Nanobody substitutions against an Azospirillum response regulator

The target is a response regulator from Azospirillum, possibly a single domain of the full protein. The site combines helix residues with neighboring loops and the C-terminal tail, offering both nonpolar side chains and backbone groups open to hydrogen bonding.

Target sequence: MQIMIVEDDAVAALSFETILRFHGHEIIGPFSCPSDVFKALQGGIPDLVLMNIDLKGNASGLDCARVLFKRYGIPVVFISGDADKAQLGRDVALGYMPKPMSENTMLSGMHAIEELMQGRTPKHIPAGLEVFQHP

Starting nanobody sequence: QVQLVETGGGLVQPGGSLRLSCTASGFTSSGTHRTWYRQAPGKQRELVAVILKSGAWSNYTDSVRGRFTISRDNTKNMVYLQMNSLKPEDTAVYYCNVHGSESWGQGTQVTVSS

Co-folded model of the target and the binder:
Amino acid sequence: MQIMIVEDDAVAALSFETILRFHGHEIIGPFSCPSDVFKALQGGIPDLVLMNIDLKGNASGLDCARVLFKRYGIPVVFISGDADKAQLGRDVALGYMPKPMSENTMLSGMHAIEELMQGRTPKHIPAGLEVFQHP
Amino acid sequence: QVQLVETGGGLVQPGGSLRLSCTASGFTSSGTHRTWYRQAPGKQRELVAVILKSGAWSNYTDSVRGRFTISRDNTKNMVYLQMNSLKPEDTAVYYCNVHGSESWGQGTQVTVSS
Repeated sequence: MQIMIVEDDAVAALSFETILRFHGHEIIGPFSCPSDVFKALQGGIPDLVLMNIDLKGNASGLDCARVLFKRYGIPVVFISGDADKAQLGRDVALGYMPKPMSENTMLSGMHAIEELMQGRTPKHIPAGLEVFQHP
Repeated sequence: QVQLVETGGGLVQPGGSLRLSCTASGFTSSGTHRTWYRQAPGKQRELVAVILKSGAWSNYTDSVRGRFTISRDNTKNMVYLQMNSLKPEDTAVYYCNVHGSESWGQGTQVTVSS
């Protein structure tokens, strides 16, 4: 998958990028702010965005995710240590993965997301991923 | 190259229903989600609904949530939009799309008027 990463912690961003590239994903970014995200979208639409909710400064990962969904229909998965903030974005997001997470938790969550994106129904949603349902 | 054909539009009264269909032809080599957009005269094209290739996840813009249902048939490469409880503000040309494609069909006109 072509995955965009939005994360302002450089160590975390590098870790996510390294793990996902090793497992065959193409990475766009990482970006630390929403303005760089929207500039990059002029060059192409990713399959998925991994979004840190708590970006520094006046930027909001939640507000960025709302624009990504409403303008582009891009699936967003939040990454946050604050599950209550993630729930505030459930109306626009695909789902949520909690921090901190292990490499195995990241990979199992991403595998389930990839099954959804590739036309396969996952057998079960792993504990490291919550998928937001929209009846 | 993806070619898109939207059908099922028409004139209905407020409160009525329509079912839109979208045929995509050409290649789809990856797991690609499908979308419906709409554009009213003098307005920007806006997202209406999205559905992942699996069909297990879909989402809607707030103004249609609970009234519209997106669905797909992967064996026929079809996507549908069931529109219930239609309102005058739903009047627009409706377009389907394949995520990542810059190709658009001609759309199908939906007009909700008394």

Numbering is sequential along each chain, with no antibody scheme applied. Every structure and outcome here comes from computation, not measurement.

At the start, the nanobody's CDR2 lies across target Phe69, Leu94, Leu116 to Gly119 and the tail. His33 in CDR1 meets target Gly73 and Pro75, and His99 in CDR3 meets target Ile45 and Pro46. Framework residues also reach the site. Each trial alters the working design, the best nanobody so far.

Trial 1 is Thr32→Ser, predicted to have no effect on binding. This CDR1 threonine only grazes target Met117 and the serine makes no lasting contact, so the missing methyl seems to matter little. The starting sequence remains the working design.

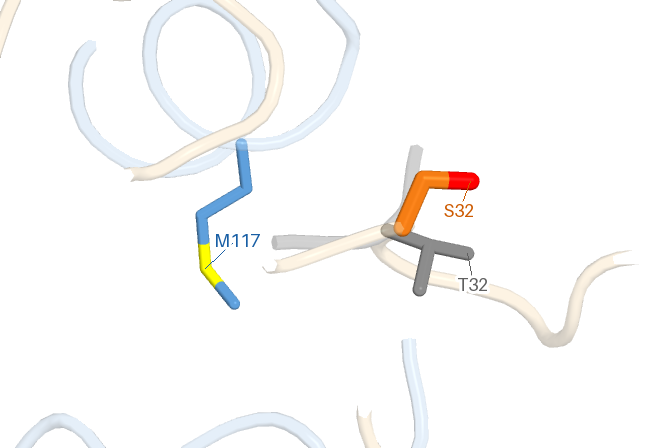
Thr32→Ser near target Met117, with the old side chain gray, the new one orange and the target blue. Dashes in these pictures mark polar contacts in a single prediction; the description keeps to bonds found in a majority of the models.

In trial 2, Thr32→Ile + Leu52→Ala + Ser54→Tyr + Asn59→His is predicted to weaken binding greatly and is dropped. The variant has no reliable pose. Previously, Leu52 packed against target Leu116 and Met117, while Ser54 and Asn59 hydrogen-bonded to the backbone of target Leu116 and Asp91, respectively. Any of these could be disturbed.

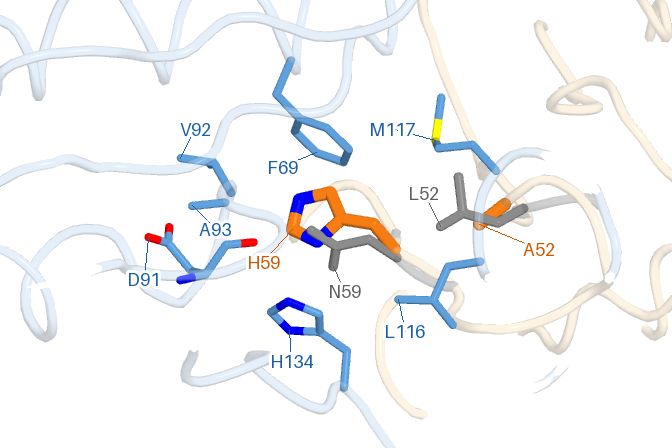
Asn59→His and Leu52→Ala on the earlier pose, with target Phe69, Asp91, Leu116 and Met117.

With Ser58→Thr in trial 3, the modelled complex appears about as stable as the working design's. This CDR2 position goes from brushing target His134 to hydrogen bonding with it, but the added bonding brings no clear gain, and the substitution is not kept.

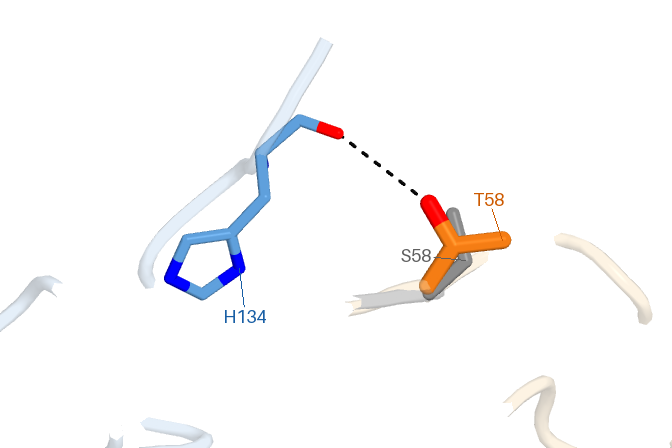
Ser58→Thr beside target His134.

Trial 4 puts His33→Thr in the nanobody, predicted to be a better binder, and it becomes the working design. The histidine's hydrogen bond to the target Gly73 backbone and its packing on Pro75 give way to a glancing touch on Met117. Meanwhile, nanobody His99 gains packing on target Ile74. The smaller residue may let CDR3 settle, though the contacts explain the gain only partly.

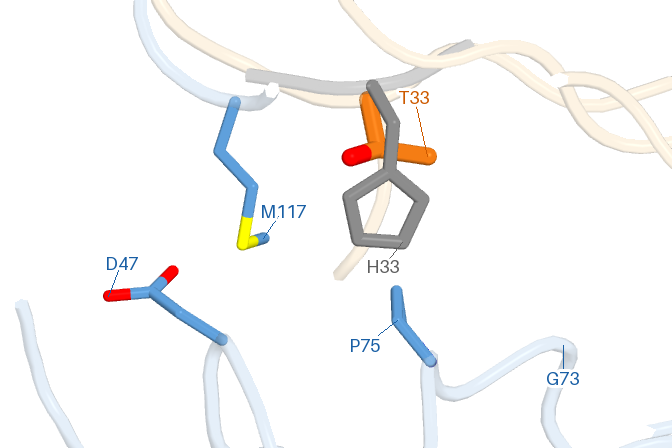
His33→Thr with target Asp47, Gly73, Pro75 and Met117.

Trial 5 is Asn59→Tyr, computed to be strongly unfavorable and set aside. Asn59 fits against target Phe69 and His134, hydrogen bonding to His134 and the Asp91 backbone. With tyrosine, no credible pose emerges. A ring probably cannot reproduce the compact amide's bonds in that space.

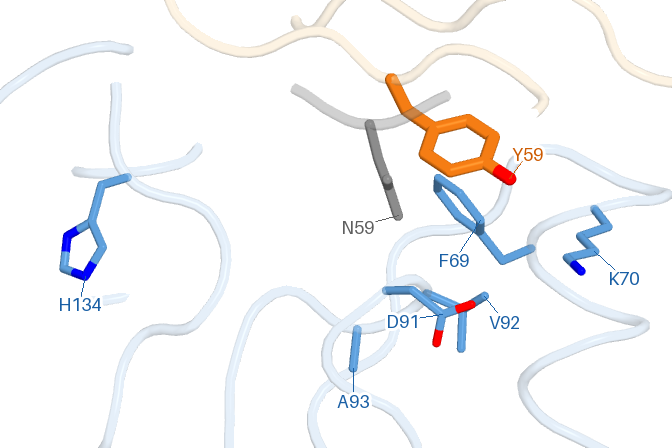
Asn59→Tyr with target Phe69, Asp91 and His134.

Trial 6 revisits Thr32→Ser, now beside Thr33, and it leaves predicted binding essentially unchanged. Neither residue holds a contact with the target in this setting, and Thr32 stays.

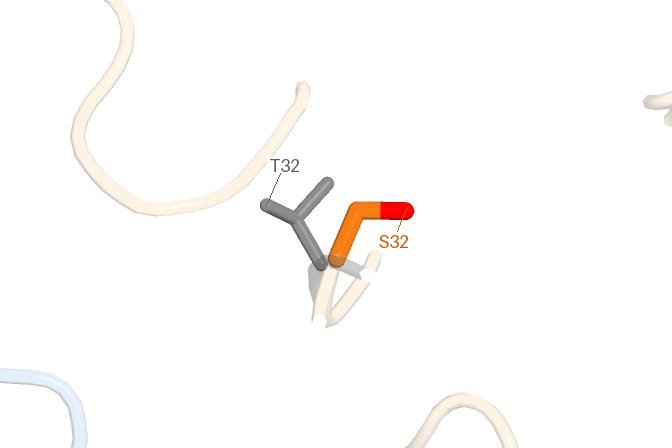
Thr32→Ser, with no target residue near enough to draw.

Carrying His99→Phe in trial 7, the modelled complex appears far less stable, so His99 stays. The histidine packs against target Ile45 and Ile74 and hydrogen-bonds to the Pro46 backbone, while the variant cannot be placed with confidence. Phenylalanine keeps a ring but has no nitrogen for that bond, which suggests the position needs polarity as well as shape.

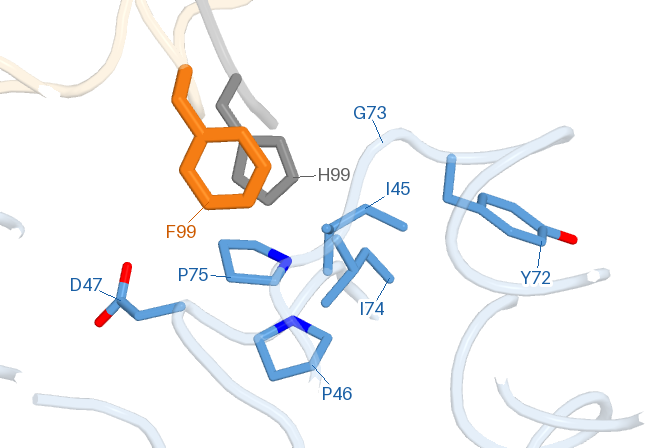
His99→Phe with target Ile45, Pro46, Asp47 and Ile74.

Trial 8 introduces Gly31→Arg + Ser54→Ala + Ala56→Pro + Ser58→Ala, predicted to give a much poorer binder with no dependable pose, and the set is discarded. Of the replaced residues, only Ser54 has substantial contact, around target Leu116 and Gly119. Losing its hydroxyl could matter, as could proline's constraint on CDR2, but the trial cannot separate the causes.

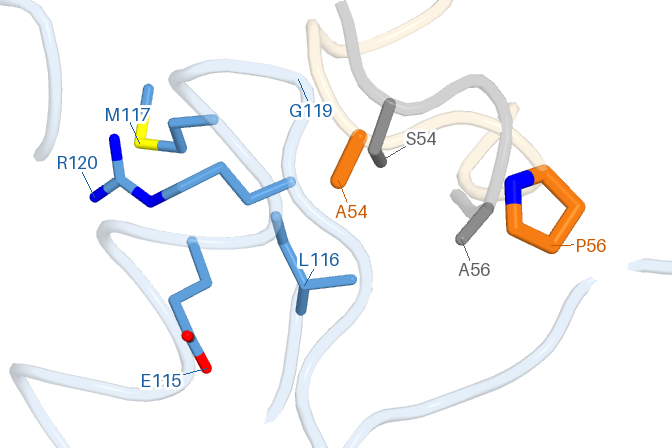
Ser54→Ala and Ala56→Pro on the earlier pose, with target Leu116, Gly119 and Arg120.

Trial 9 is Lys53→Leu, unfavorable in the prediction and not adopted. Lysine lies along target Gln118 and Gly119, whereas the shorter, branched leucine finds no steady partner. Nanobody Leu52 also loses target Leu94 and Leu116, and Ser54 loses its backbone-to-backbone bond with Leu116. Nanobody Thr33 gains packing on target Pro75 and Ala56 on Leu116, apparently too little to offset a shifted CDR2.

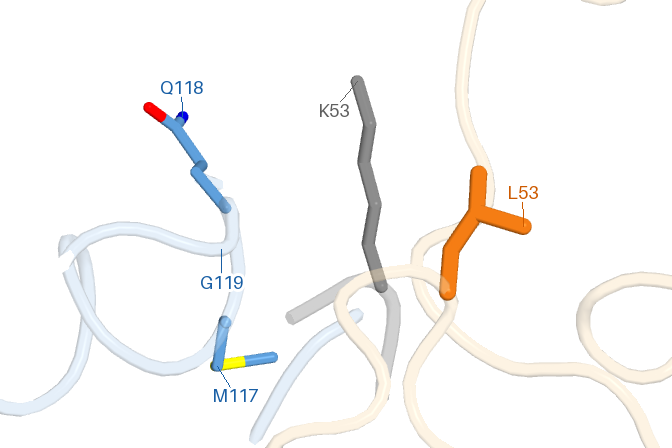
Lys53→Leu with target Met117, Gln118 and Gly119.

In trial 10, Ser54→Thr is expected to weaken binding sharply and is dropped. Serine bonds to the target Leu116 backbone and sits close against Gly119. Threonine retains the hydroxyl yet yields no trustworthy pose, so even an extra methyl may crowd this spot or misdirect the bond.

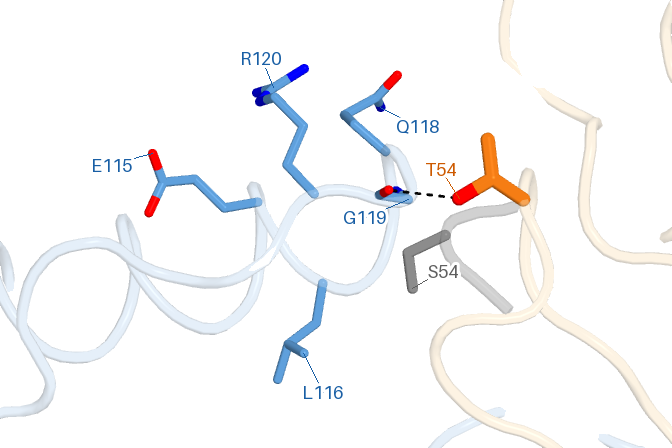
Ser54→Thr with target Leu116, Gly119 and Arg120.

With Val50→Phe in trial 11, the computed complex appears much less stable, and valine is retained. Val50, at the start of CDR2, rests on target Phe69. Aromatic pairs often pack well, but the variant has no convincing pose, probably because there is no room for another ring.

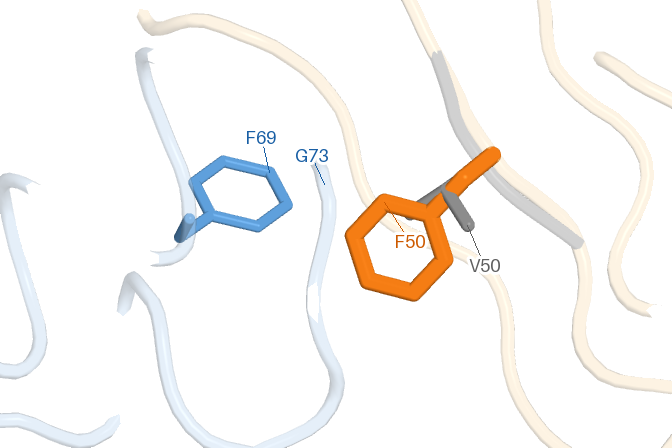
Val50→Phe on the earlier pose, with target Phe69 and Gly73.

Trial 12 brings Leu52→Lys + Ser58→Arg + Asn59→Lys + Gly100→Asp, a far poorer binder by prediction, and none is carried forward. No reliable pose remains. Charge at nanobody position 52 would face the nonpolar target Leu94, Leu116 and Met117, and the Asn59 amide is lost as well. Either could contribute, as could the more peripheral changes.

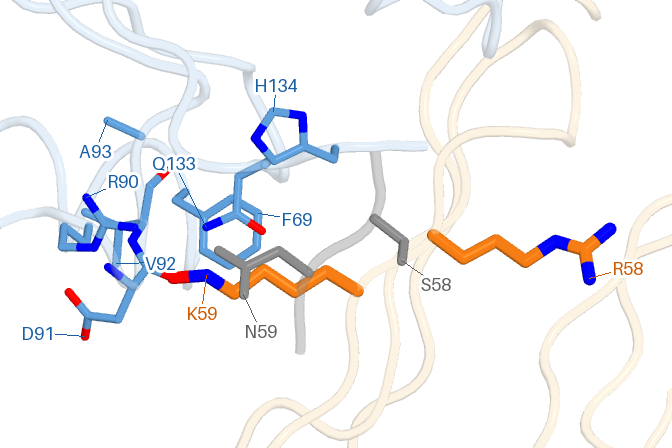
Asn59→Lys and Ser58→Arg with target Phe69, Asp91, Gln133 and His134.

Trial 13 is Thr32→Ser + Thr33→Tyr + Ser58→Thr + Glu102→Asp, predicted to be favorable, and all four enter the working design. Where Thr33 only grazed target Met117, Tyr33 packs on Asp47, Pro75 and Met117 and hydrogen-bonds to the Pro46 backbone. Ser32, previously a position without contact, bonds to target Asp47 and packs on Met117. Thr58 bonds to target His134, and position 102 stays off the interface.

Nanobody His99 trades packing on target Ile74 for packing on Pro46 and bonds to Asp47 and the Ile45 backbone, while Val50 loses target Phe69. The polar network around Asp47 plausibly explains the gain. Ser32 and Thr58 were each neutral earlier, but Tyr33 is not tested alone and cannot be given the credit.

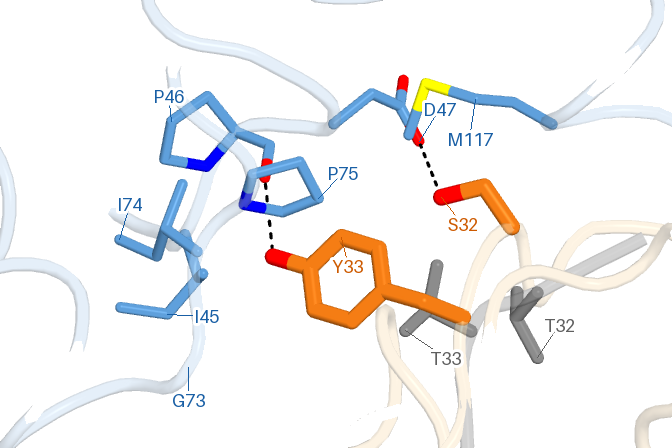
Thr33→Tyr and Thr32→Ser with target Pro46, Asp47, Pro75 and Met117.

In trial 14, Asn59→His is predicted to weaken binding severely and is not kept. The asparagine's packing on target Phe69 and His134 and its bond to the Asp91 backbone give way to an uncertain pose. Histidine can form hydrogen bonds too, so, as with tyrosine, the ring's size or geometry is the likelier obstacle.

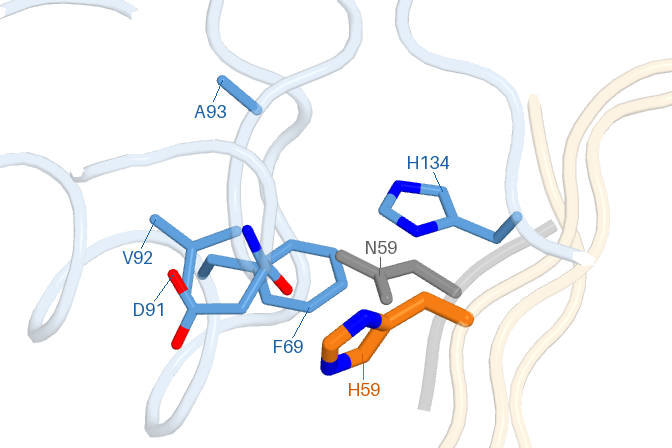
Asn59→His with target Phe69, Asp91 and His134.

Carrying Gly31→Asp in trial 15, the modelled complex appears more stable, and this becomes the working design. Glycine had no lasting contact, and aspartate merely skims target Met117. Nanobody Ser30 gains a hydrogen bond to target Asp47, while Tyr33 loses Met117 and His99 loses its bond to the Pro46 backbone. Replacing a flexible glycine may help shape CDR1, an indirect effect the contacts cannot establish.

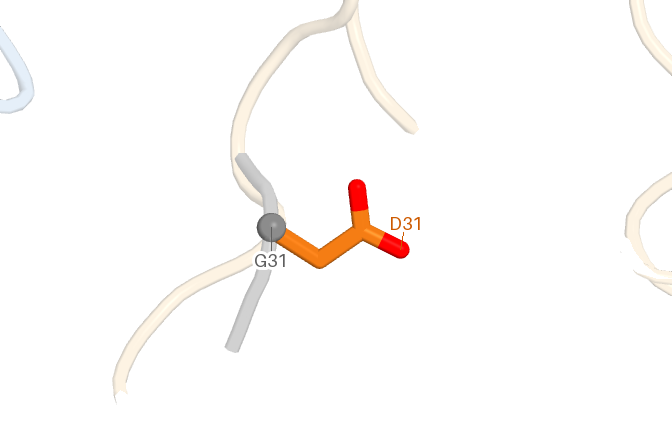
Gly31→Asp, with no target residue within drawing range.

Trial 16 places Tyr33→Val + Trp57→Glu + Asn59→Asp + His99→Tyr in the nanobody, predicted to bind far more poorly, and the set is rejected. No firm pose is found. The changes remove Trp57's ring from target Leu94 and His134, put an acid near target Asp91 and alter both rings facing target Asp47. Their individual costs are unknown.

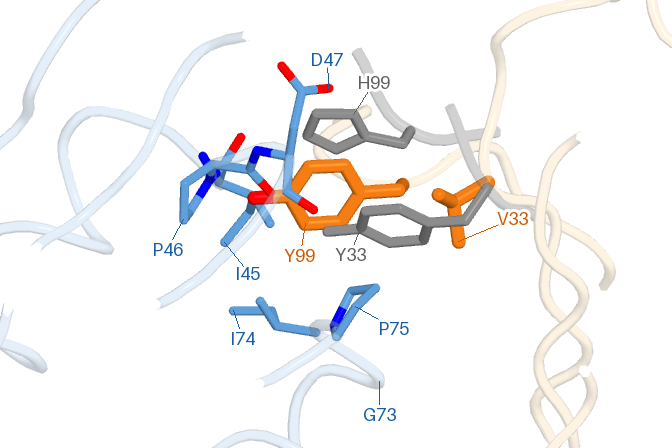
His99→Tyr and Tyr33→Val on the earlier pose, with target Ile45, Pro46, Asp47 and Pro75.

Trial 17 is Tyr33→Glu + Leu52→Tyr + Thr58→Ser + His99→Leu, computed to be highly unfavorable and left behind. Again the pose is unresolved. Glutamate could repel target Asp47, leucine cannot supply His99's side-chain hydrogen bonds, and tyrosine may crowd the patch around target Leu116. The return to Ser58 seems the least likely cause.

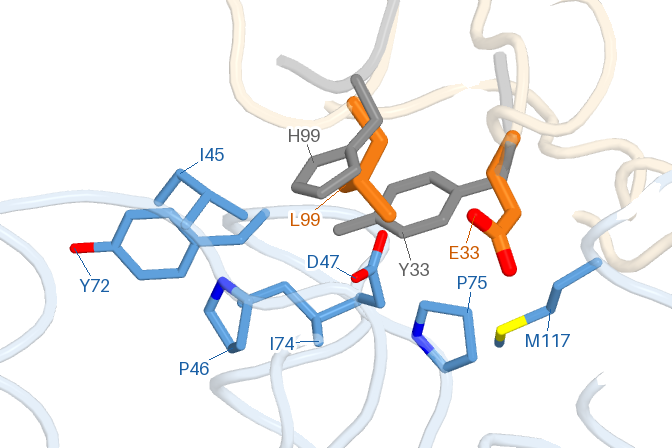
His99→Leu and Tyr33→Glu on the earlier pose, with target Ile45, Pro46, Asp47 and Pro75.

The best design overall is the one from trial 15. It differs from the start by Gly31→Asp + Thr32→Ser + His33→Tyr + Ser58→Thr + Glu102→Asp and is predicted to bind far better, with a confidently modelled interface.

Final nanobody sequence: QVQLVETGGGLVQPGGSLRLSCTASGFTSSDSYRTWYRQAPGKQRELVAVILKSGAWTNYTDSVRGRFTISRDNTKNMVYLQMNSLKPEDTAVYYCNVHGSDSWGQGTQVTVSS

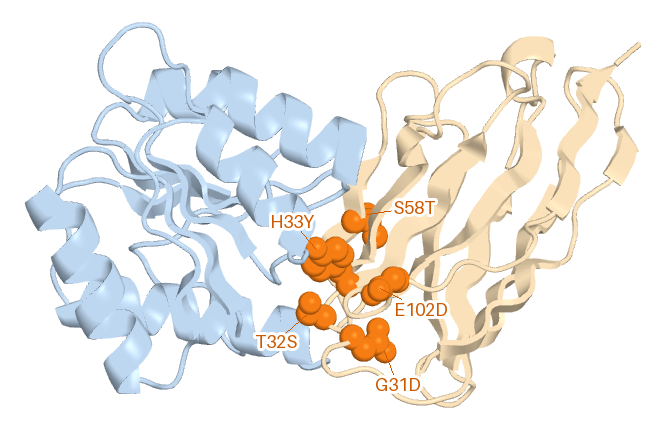
The whole final complex, with the target pale blue, the nanobody pale orange and the changed side chains as orange spheres.

For this target, the predictions favor a closely fitted CDR2: small Ser54 at the target Leu116 backbone, the Asn59 amide beside target Phe69 and Asp91, long Lys53 along target Gln118 and Gly119, and compact Val50. Leu52 and Trp57 cover the nonpolar patch around target Leu94, though neither is varied alone. In the framework, Tyr37 and Arg65 bond to the target backbone and Leu47 packs on target Phe69, all untested.

Around target Ile45 to Asp47, the predictions favor hydrogen-bond donors: His99 in CDR3, with Ser30, Ser32 and Tyr33 in CDR1, supported by Asp31. CDR1 is where change is most rewarded, while serine and threonine seem interchangeable at position 58. The predictions argue against rings at nanobody positions 50 and 59, extra bulk at 54, leucine at 53 and a nonpolar ring at 99.